# Editing a nanobody against a Paenibacillaceae transcriptional regulator

The starting design is a 124-residue nanobody (VHH) that sits across helices and loops of a transcriptional regulator from Paenibacillaceae, possibly just one domain of it. Every structure and binding outcome here is computed rather than measured.

Target sequence: MTVILKPGVLDNLRNDMKMNDQEFSEFIGVSRSQLWRAKLPAVDKRFSLGKDFIAKVLAAFPNRTFEDIFFLDKVSHVCDKEISA

Starting nanobody: QVQLQESGGGLVQTGGSLRLSCKASGRTVRIKTLAWSRQAPGKQREFVASIHRYEDITYYSGSVKGRFTVSRDNAKETVYLQMNDLKPEDSAVYYCAASTRSGELTDPDDYAYWGRGTQVTVSS

Structure prediction before any mutation:
């Protein structure tokens, strides 16, 4: 079970707020590195998206739900492994 | 640091209207909430209204709900308080406040930055 960012959602928020990556990371309360790692593909060894990142993003955007910003990627892995194995 | 400057206070008759402004300057990037509080002589400072800096989220105290409207203009880094149907009980110094936190932040200790205030006096 892997939490990943929905494509483009955070970048669209940043653009709407007219912020660069440094300003946006400061607004959320995360480092630029944490923001960059969370945007990587989940298969990348540098990918990192933990509960602290999730909590800070949701606290920064109280009108947004978890499902507005994040995707829980568990269904395709379970189905693929059971069928292909 | 963040500096907040209120303006727009004054003397107004009961039933009248005023609009307050609060200009934010300095290192404002981490500010998530802007708010108005007020303090009448001999009373505790009380929450009036707040607005999230970027999302459409507002909160109002029960005593002002329906009469006051908080709004923002982010291009001007300014938040407003439109006060309608003013009553003598609304007479106070009105303070602008800012927080790096989100939510319904009604406690004065939720806010790290404060303006110097603007006097509103509502006559009978």
């Amino acid at each position: 079970m892997t939490v990943i960012l929905k494509p483009g959602v955070l970048d669209n928020l940043r653009n709407d707020m007219k912020m660069n990556d440094q300003e946006f990371s400061e607004f959320i309360g995360v480092s630029r590195s944490q923001l960059w790692r969370a945007k990587l593909p989940a298969v990348d060894k540098r990918f990192s998206l933990g509960k602290d990142f999730i909590a800070k993003v949701l606290a920064a955007f109280p009108n947004r739900t978890f499902e507005d910003i994040f995707f829980l990627d568990k269904v395709s892995h379970v189905c693929d492994k059971e069928i292909s194995a | 640091q963040v500096q907040l400057q209120e303006s727009g206070g004054g003397l107004v008759q009961t039933g009248g209207s005023l609009r307050l402004s609060c200009k934010a300057s300095g290192r404002t990037v981490r500010i998530k909430t802007l708010a108005w509080s007020r303090q009448a002589p001999g009373k505790q400072r009380e929450f009036v209204a707040s607005i999230h800096r970027y999302e459409d989220i507002t909160y109002y105290s029960g005593s002002v709900k329906g009469r006051f409207t908080v709004s923002r203009d982010n291009a001007k880094e300014t938040v407003y308080l439109q006060m309608n149907d003013l009553k003598p009980e609304d007479s106070a110094v009105y303070y602008c406040a800012a927080s790096t936190r989100s939510g319904e932040l009604t406690d004065p200790d939720d806010y790290a930055y404060w303006g110097r205030g603007t006097q509103v006096t509502v006559s009978s």

Numbering runs sequentially along each chain, without an antibody scheme. The binder's CDR1 lies against the target's Met19, Glu23, Glu26, Phe27 and Ala60. CDR2 reaches from the target's Met17, Met19 and Phe27 to the stretch from Ala60 to Arg64, while CDR3 touches Ala59. Each mutant is made from the running best and compared with it.

## 1. K32L and E55I

Problem: True or false: K32L with E55I weakens predicted binding.

Solution: True, greatly. The binder's Lys32 (CDR1) hydrogen-bonds to the target's Phe27 backbone and packs against Phe27 and Ala60. Its Glu55 (CDR2) rests on the target's Phe61 and Asn63, hydrogen-bonds to the Asn63 backbone and forms a salt bridge with Arg64. Hydrocarbon side chains cannot make those polar links. The mutant has no reliable pose, and neither edit can be singled out.

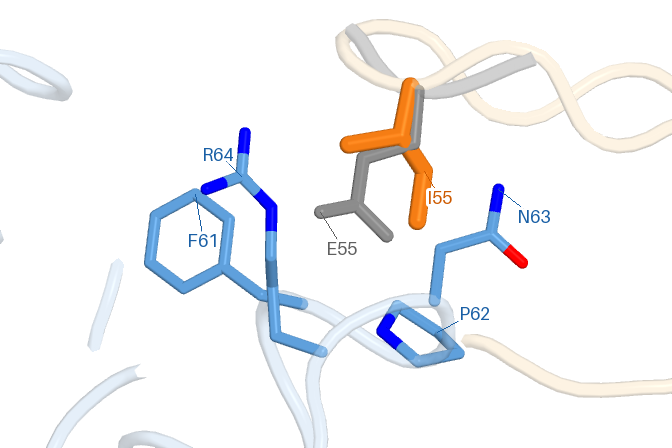
E55I is laid onto the earlier pose, with the old side chain gray, the new one orange and target Phe61 to Arg64 blue. Only one of the repeated predictions is pictured each time, with dashes for its possible hydrogen bonds; the text follows the consensus of the predictions, so the two can differ.

## 2. K32Y

Problem: How does predicted binding shift, if at all, with K32Y?

Solution: It shifts far downward, and the placement becomes uncertain. A rigid tyrosine ring probably cannot copy the way slender Lys32 lies along the target's Phe27 and Ala60 while donating a hydrogen bond.

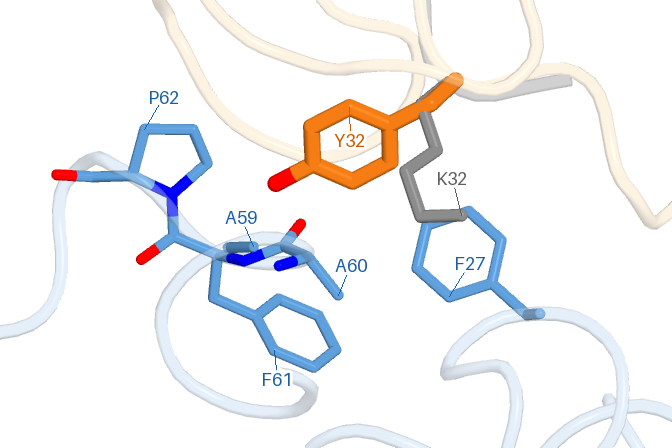
K32Y is laid onto the earlier pose near target Phe27 and Ala59 to Pro62.

## 3. D56H

Problem: With D56H, would the modelled binder hold on more firmly?

Solution: No, about as firmly as before. Asp56 in CDR2 hydrogen-bonds through its backbone to the target's Asn63, which histidine only grazes. That bond appears dispensable. The starting design stays the running best.

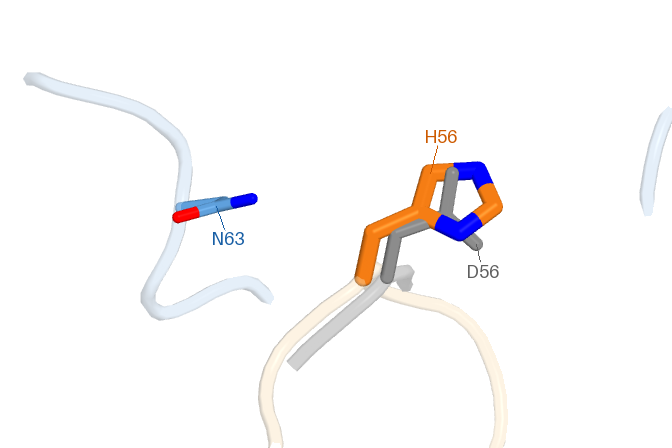
D56H is shown beside target Asn63.

## 4. R30N

Problem: Does R30N retain less predicted affinity than the running best?

Solution: Yes, it retains less. Arg30 in CDR1 packs against Glu26 on a target helix, while the asparagine mutant has no dependable pose. Arginine's length and positive charge plausibly suit this acidic neighbor.

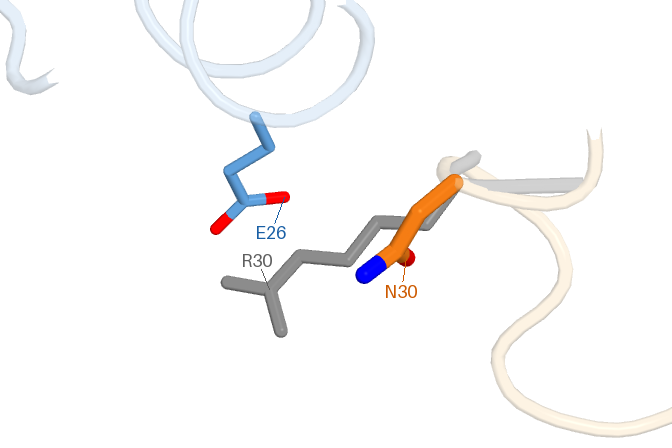
R30N is shown beside target Glu26.

## 5. I31L

Problem: Is I31L predicted to bind more tightly or more loosely?

Solution: Neither; it binds about as well in the model. Both isomers merely brush the target's Phe27 from CDR1, so there seems little to gain or lose. The edit is not kept.

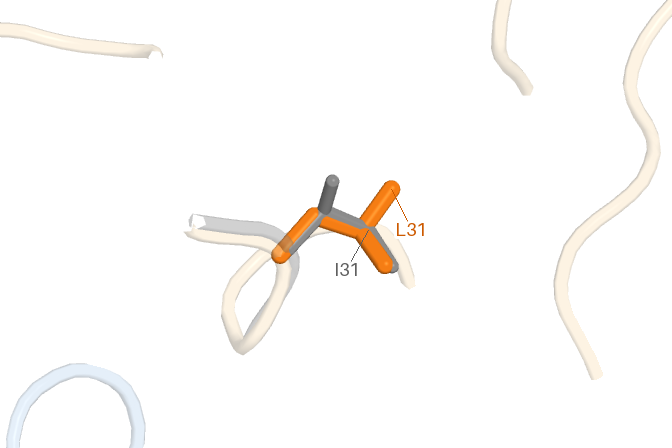
I31L is shown with no target residue close enough to draw.

## 6. V29N and E55Y

Problem: Verdict on V29N with E55Y?

Solution: Strongly detrimental to predicted binding. Val29 in CDR1 packs against the target's Met19, Glu23 and Glu26. Asparagine makes that position polar, while tyrosine removes the charge that pairs with the target's Arg64. Either could explain why no convincing pose emerges.

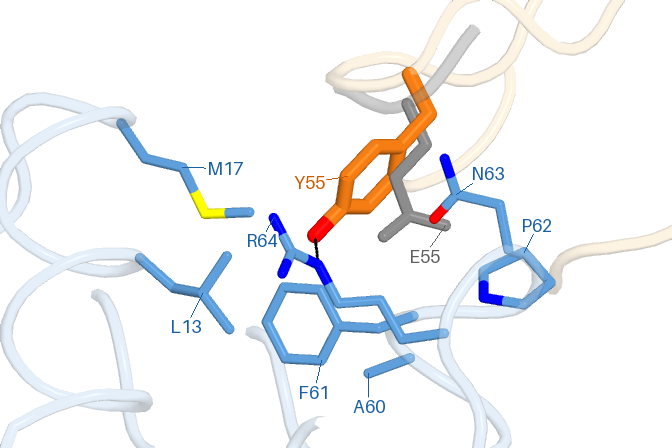
E55Y is shown among target residues including Met17, Phe61, Asn63 and Arg64.

## 7. R30H and H52Y

Problem: True or false: R30H with H52Y makes a weaker predicted binder.

Solution: True, and its pose is uncertain. Position 30 loses its long arginine. His52 in CDR2, which hydrogen-bonds to the target's Ala60 backbone and packs against Pro62, gives way to a larger ring. The two effects cannot be separated.

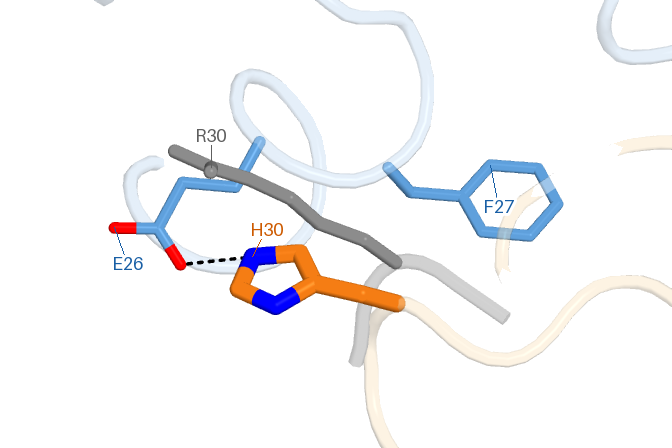
R30H is shown beside target Glu26 and Phe27.

## 8. S102A

Problem: Can you tell how S102A shifts predicted binding, if at all?

Solution: It shifts upward. Ser102 in CDR3 hydrogen-bonds to the target's Ala59 backbone; alanine gives this up and packs against Pro62. A methyl group may suit this nonpolar spot better than a hydroxyl, which is costly to strip of water. This mutant becomes the running best.

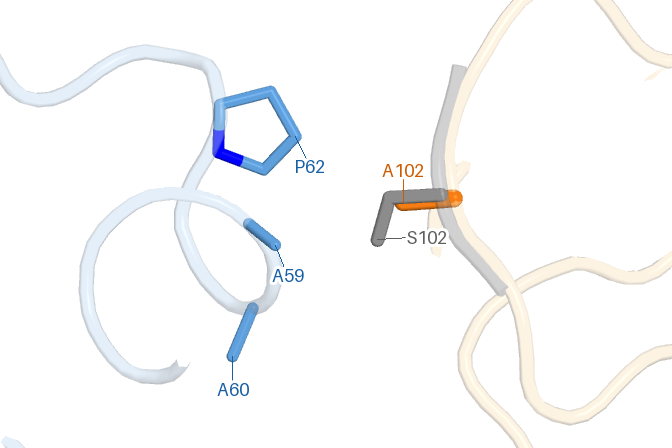
S102A is shown beside target Ala59, Ala60 and Pro62.

## 9. R30S

Problem: Would R30S give a firmer predicted hold?

Solution: No, a less firm one. Where Arg30 packs against the target's Glu26, serine only skims Glu26 and Phe27. As with asparagine, the replacement seems to lack the necessary reach or charge.

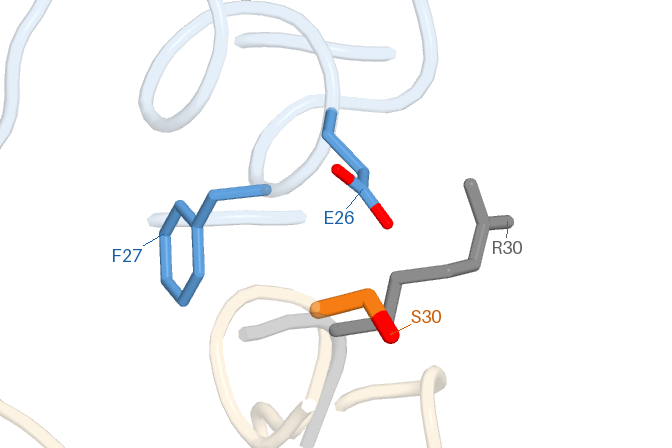
R30S is shown beside target Glu26 and Phe27.

## 10. A102I

Problem: Does A102I retain less predicted affinity than the running best?

Solution: Yes, far less. Alanine fits against the target's Pro62, but the isoleucine mutant cannot be placed reliably. The spot apparently welcomes a small nonpolar group and lacks room for a branched one.

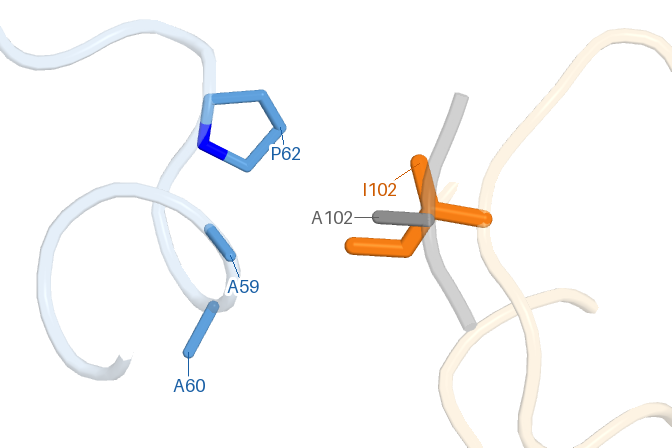
A102I is shown beside target Ala59, Ala60 and Pro62.

## 11. R30N and Y54R

Problem: Does R30N with Y54R bind more tightly or more loosely in the model?

Solution: Much more loosely, with no trustworthy pose. Tyr54 in CDR2 packs against the target's Met17, Met19 and Phe27, a greasy patch that probably suits arginine poorly. R30N is already unfavorable alone, so this pair does not isolate Y54R.

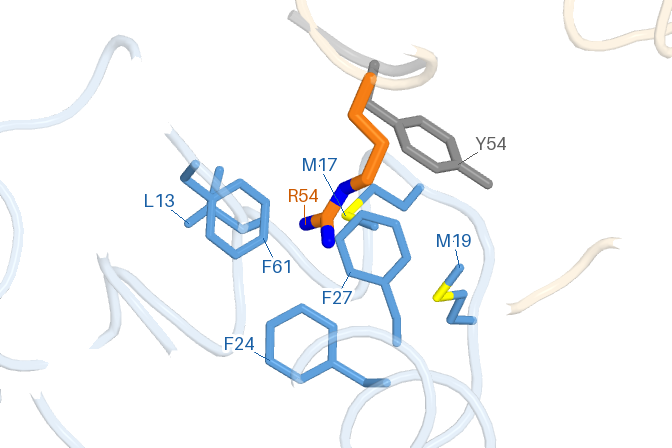
Y54R is laid onto the earlier pose near target residues including Met17, Met19 and Phe27.

## 12. I57Y

Problem: Verdict on I57Y?

Solution: Highly beneficial to predicted binding. At this CDR2 position, both residues pack against the target's Pro62 and Asn63, so the contacts alone do not explain the gain. A ring of tyrosine's size may lie especially well against the proline. The new running best carries S102A and I57Y.

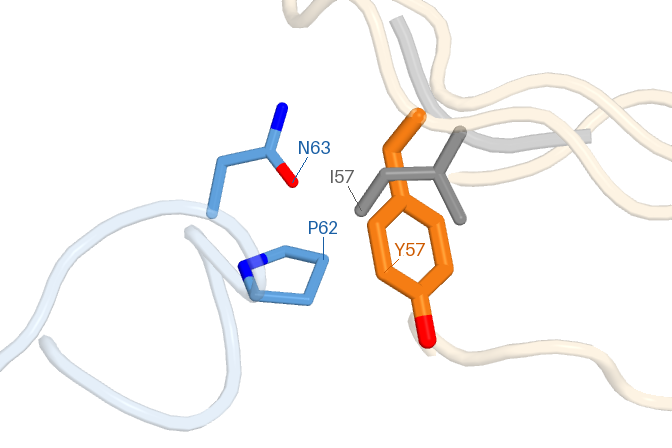
I57Y is shown beside target Pro62 and Asn63.

## 13. Y54R

Problem: True or false: Y54R alone weakens predicted binding.

Solution: True, severely, and the pose is again unresolved. This edit is damaging by itself, probably because it trades an aromatic ring for a charge against the target's nonpolar Met17, Met19 and Phe27.

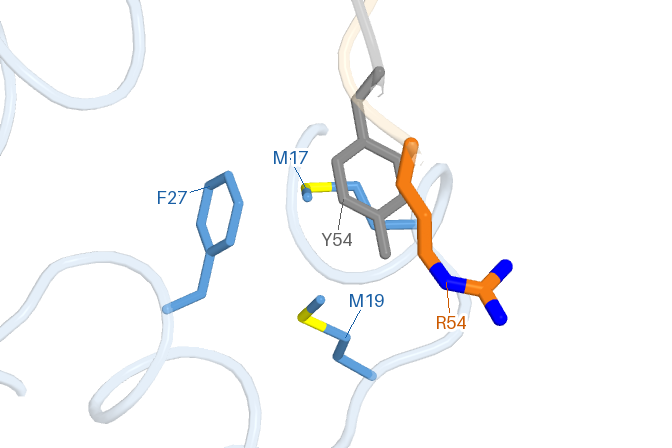
Y54R is shown beside target Met17, Met19 and Phe27.

## 14. R27L and D56N

Problem: Which way, if any, does predicted binding shift with R27L and D56N?

Solution: It shifts upward. In the running best, the binder's Arg27 (CDR1) forms a salt bridge with the target's Glu26, and Asp56 has its backbone hydrogen bond to Asn63. Neither replacement keeps a steady target contact. Meanwhile, the binder's Glu55 switches its hydrogen bond from the backbone of Asn63 to its side chain. These changes do not clearly explain the gain, and neither edit can take sole credit. Both join the running best.

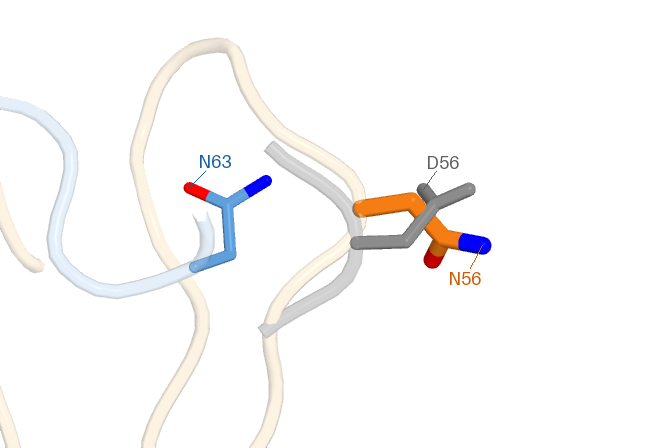
D56N is shown beside target Asn63.

## 15. E55V

Problem: Would the binder be expected to hold on more firmly with E55V?

Solution: No, far less firmly, and no clear pose remains. Valine can neither hydrogen-bond to the target's Asn63 nor pair with Arg64. Losing those links is the likely cause, and may also contribute in the double mutants with E55I and E55Y.

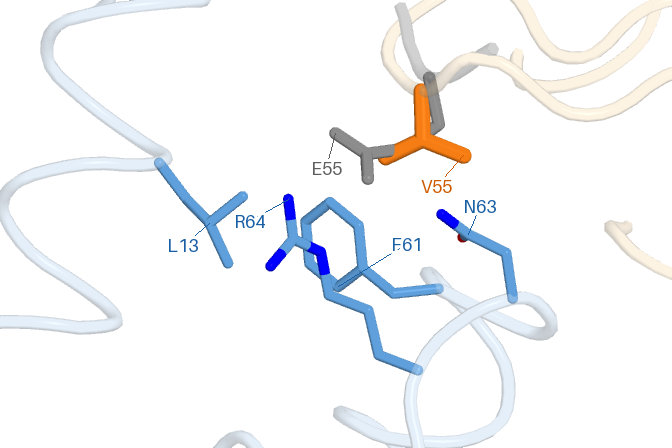
E55V is laid onto the earlier pose near target Leu13, Phe61, Asn63 and Arg64.

## 16. Y57W

Problem: Does Y57W retain less predicted affinity than the running best?

Solution: Yes, much less. Tryptophan still packs against the target's Asn63 but loses tyrosine's contact with Pro62. Its double ring may be too bulky to lie the same way.

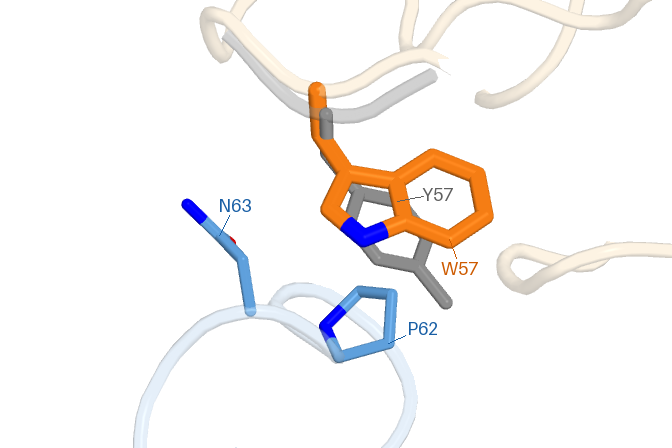
Y57W is shown beside target Pro62 and Asn63.

## What the target favors

The overall best is mutant 14, carrying R27L, D56N, I57Y and S102A. It is predicted to bind far better than the start, with a confidently modelled interface.

Final nanobody: QVQLQESGGGLVQTGGSLRLSCKASGLTVRIKTLAWSRQAPGKQREFVASIHRYENYTYYSGSVKGRFTVSRDNAKETVYLQMNDLKPEDSAVYYCAASTRAGELTDPDDYAYWGRGTQVTVSS

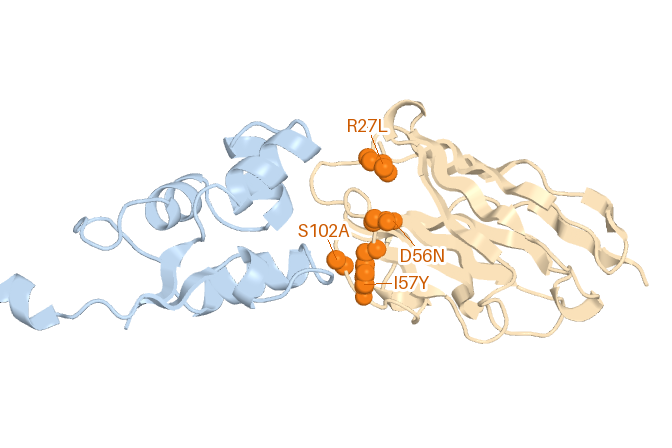
The final complex shows the target in pale blue, the binder in pale orange and the side chains that differ from the start as orange spheres.

In CDR1, the predictions favor long, positively charged side chains: Arg30 against the target's Glu26, and Lys32 reaching the Phe27 backbone. In CDR2, they favor aromatic Tyr54 on the target's Met17, Met19 and Phe27, and acidic Glu55 engaging Asn63 and Arg64. Around the target's Pro62, size appears decisive, with tyrosine preferred at binder position 57 and alanine at 102.

The binder's Val29 and His52 remain in the interface, though neither is tested alone. Its positions 27, 31 and 56 look more tolerant. The predictions argue against short, neutral residues at 30, tyrosine at 32, a positive charge at 54, losing the acid at 55, and oversized side chains at 57 or 102.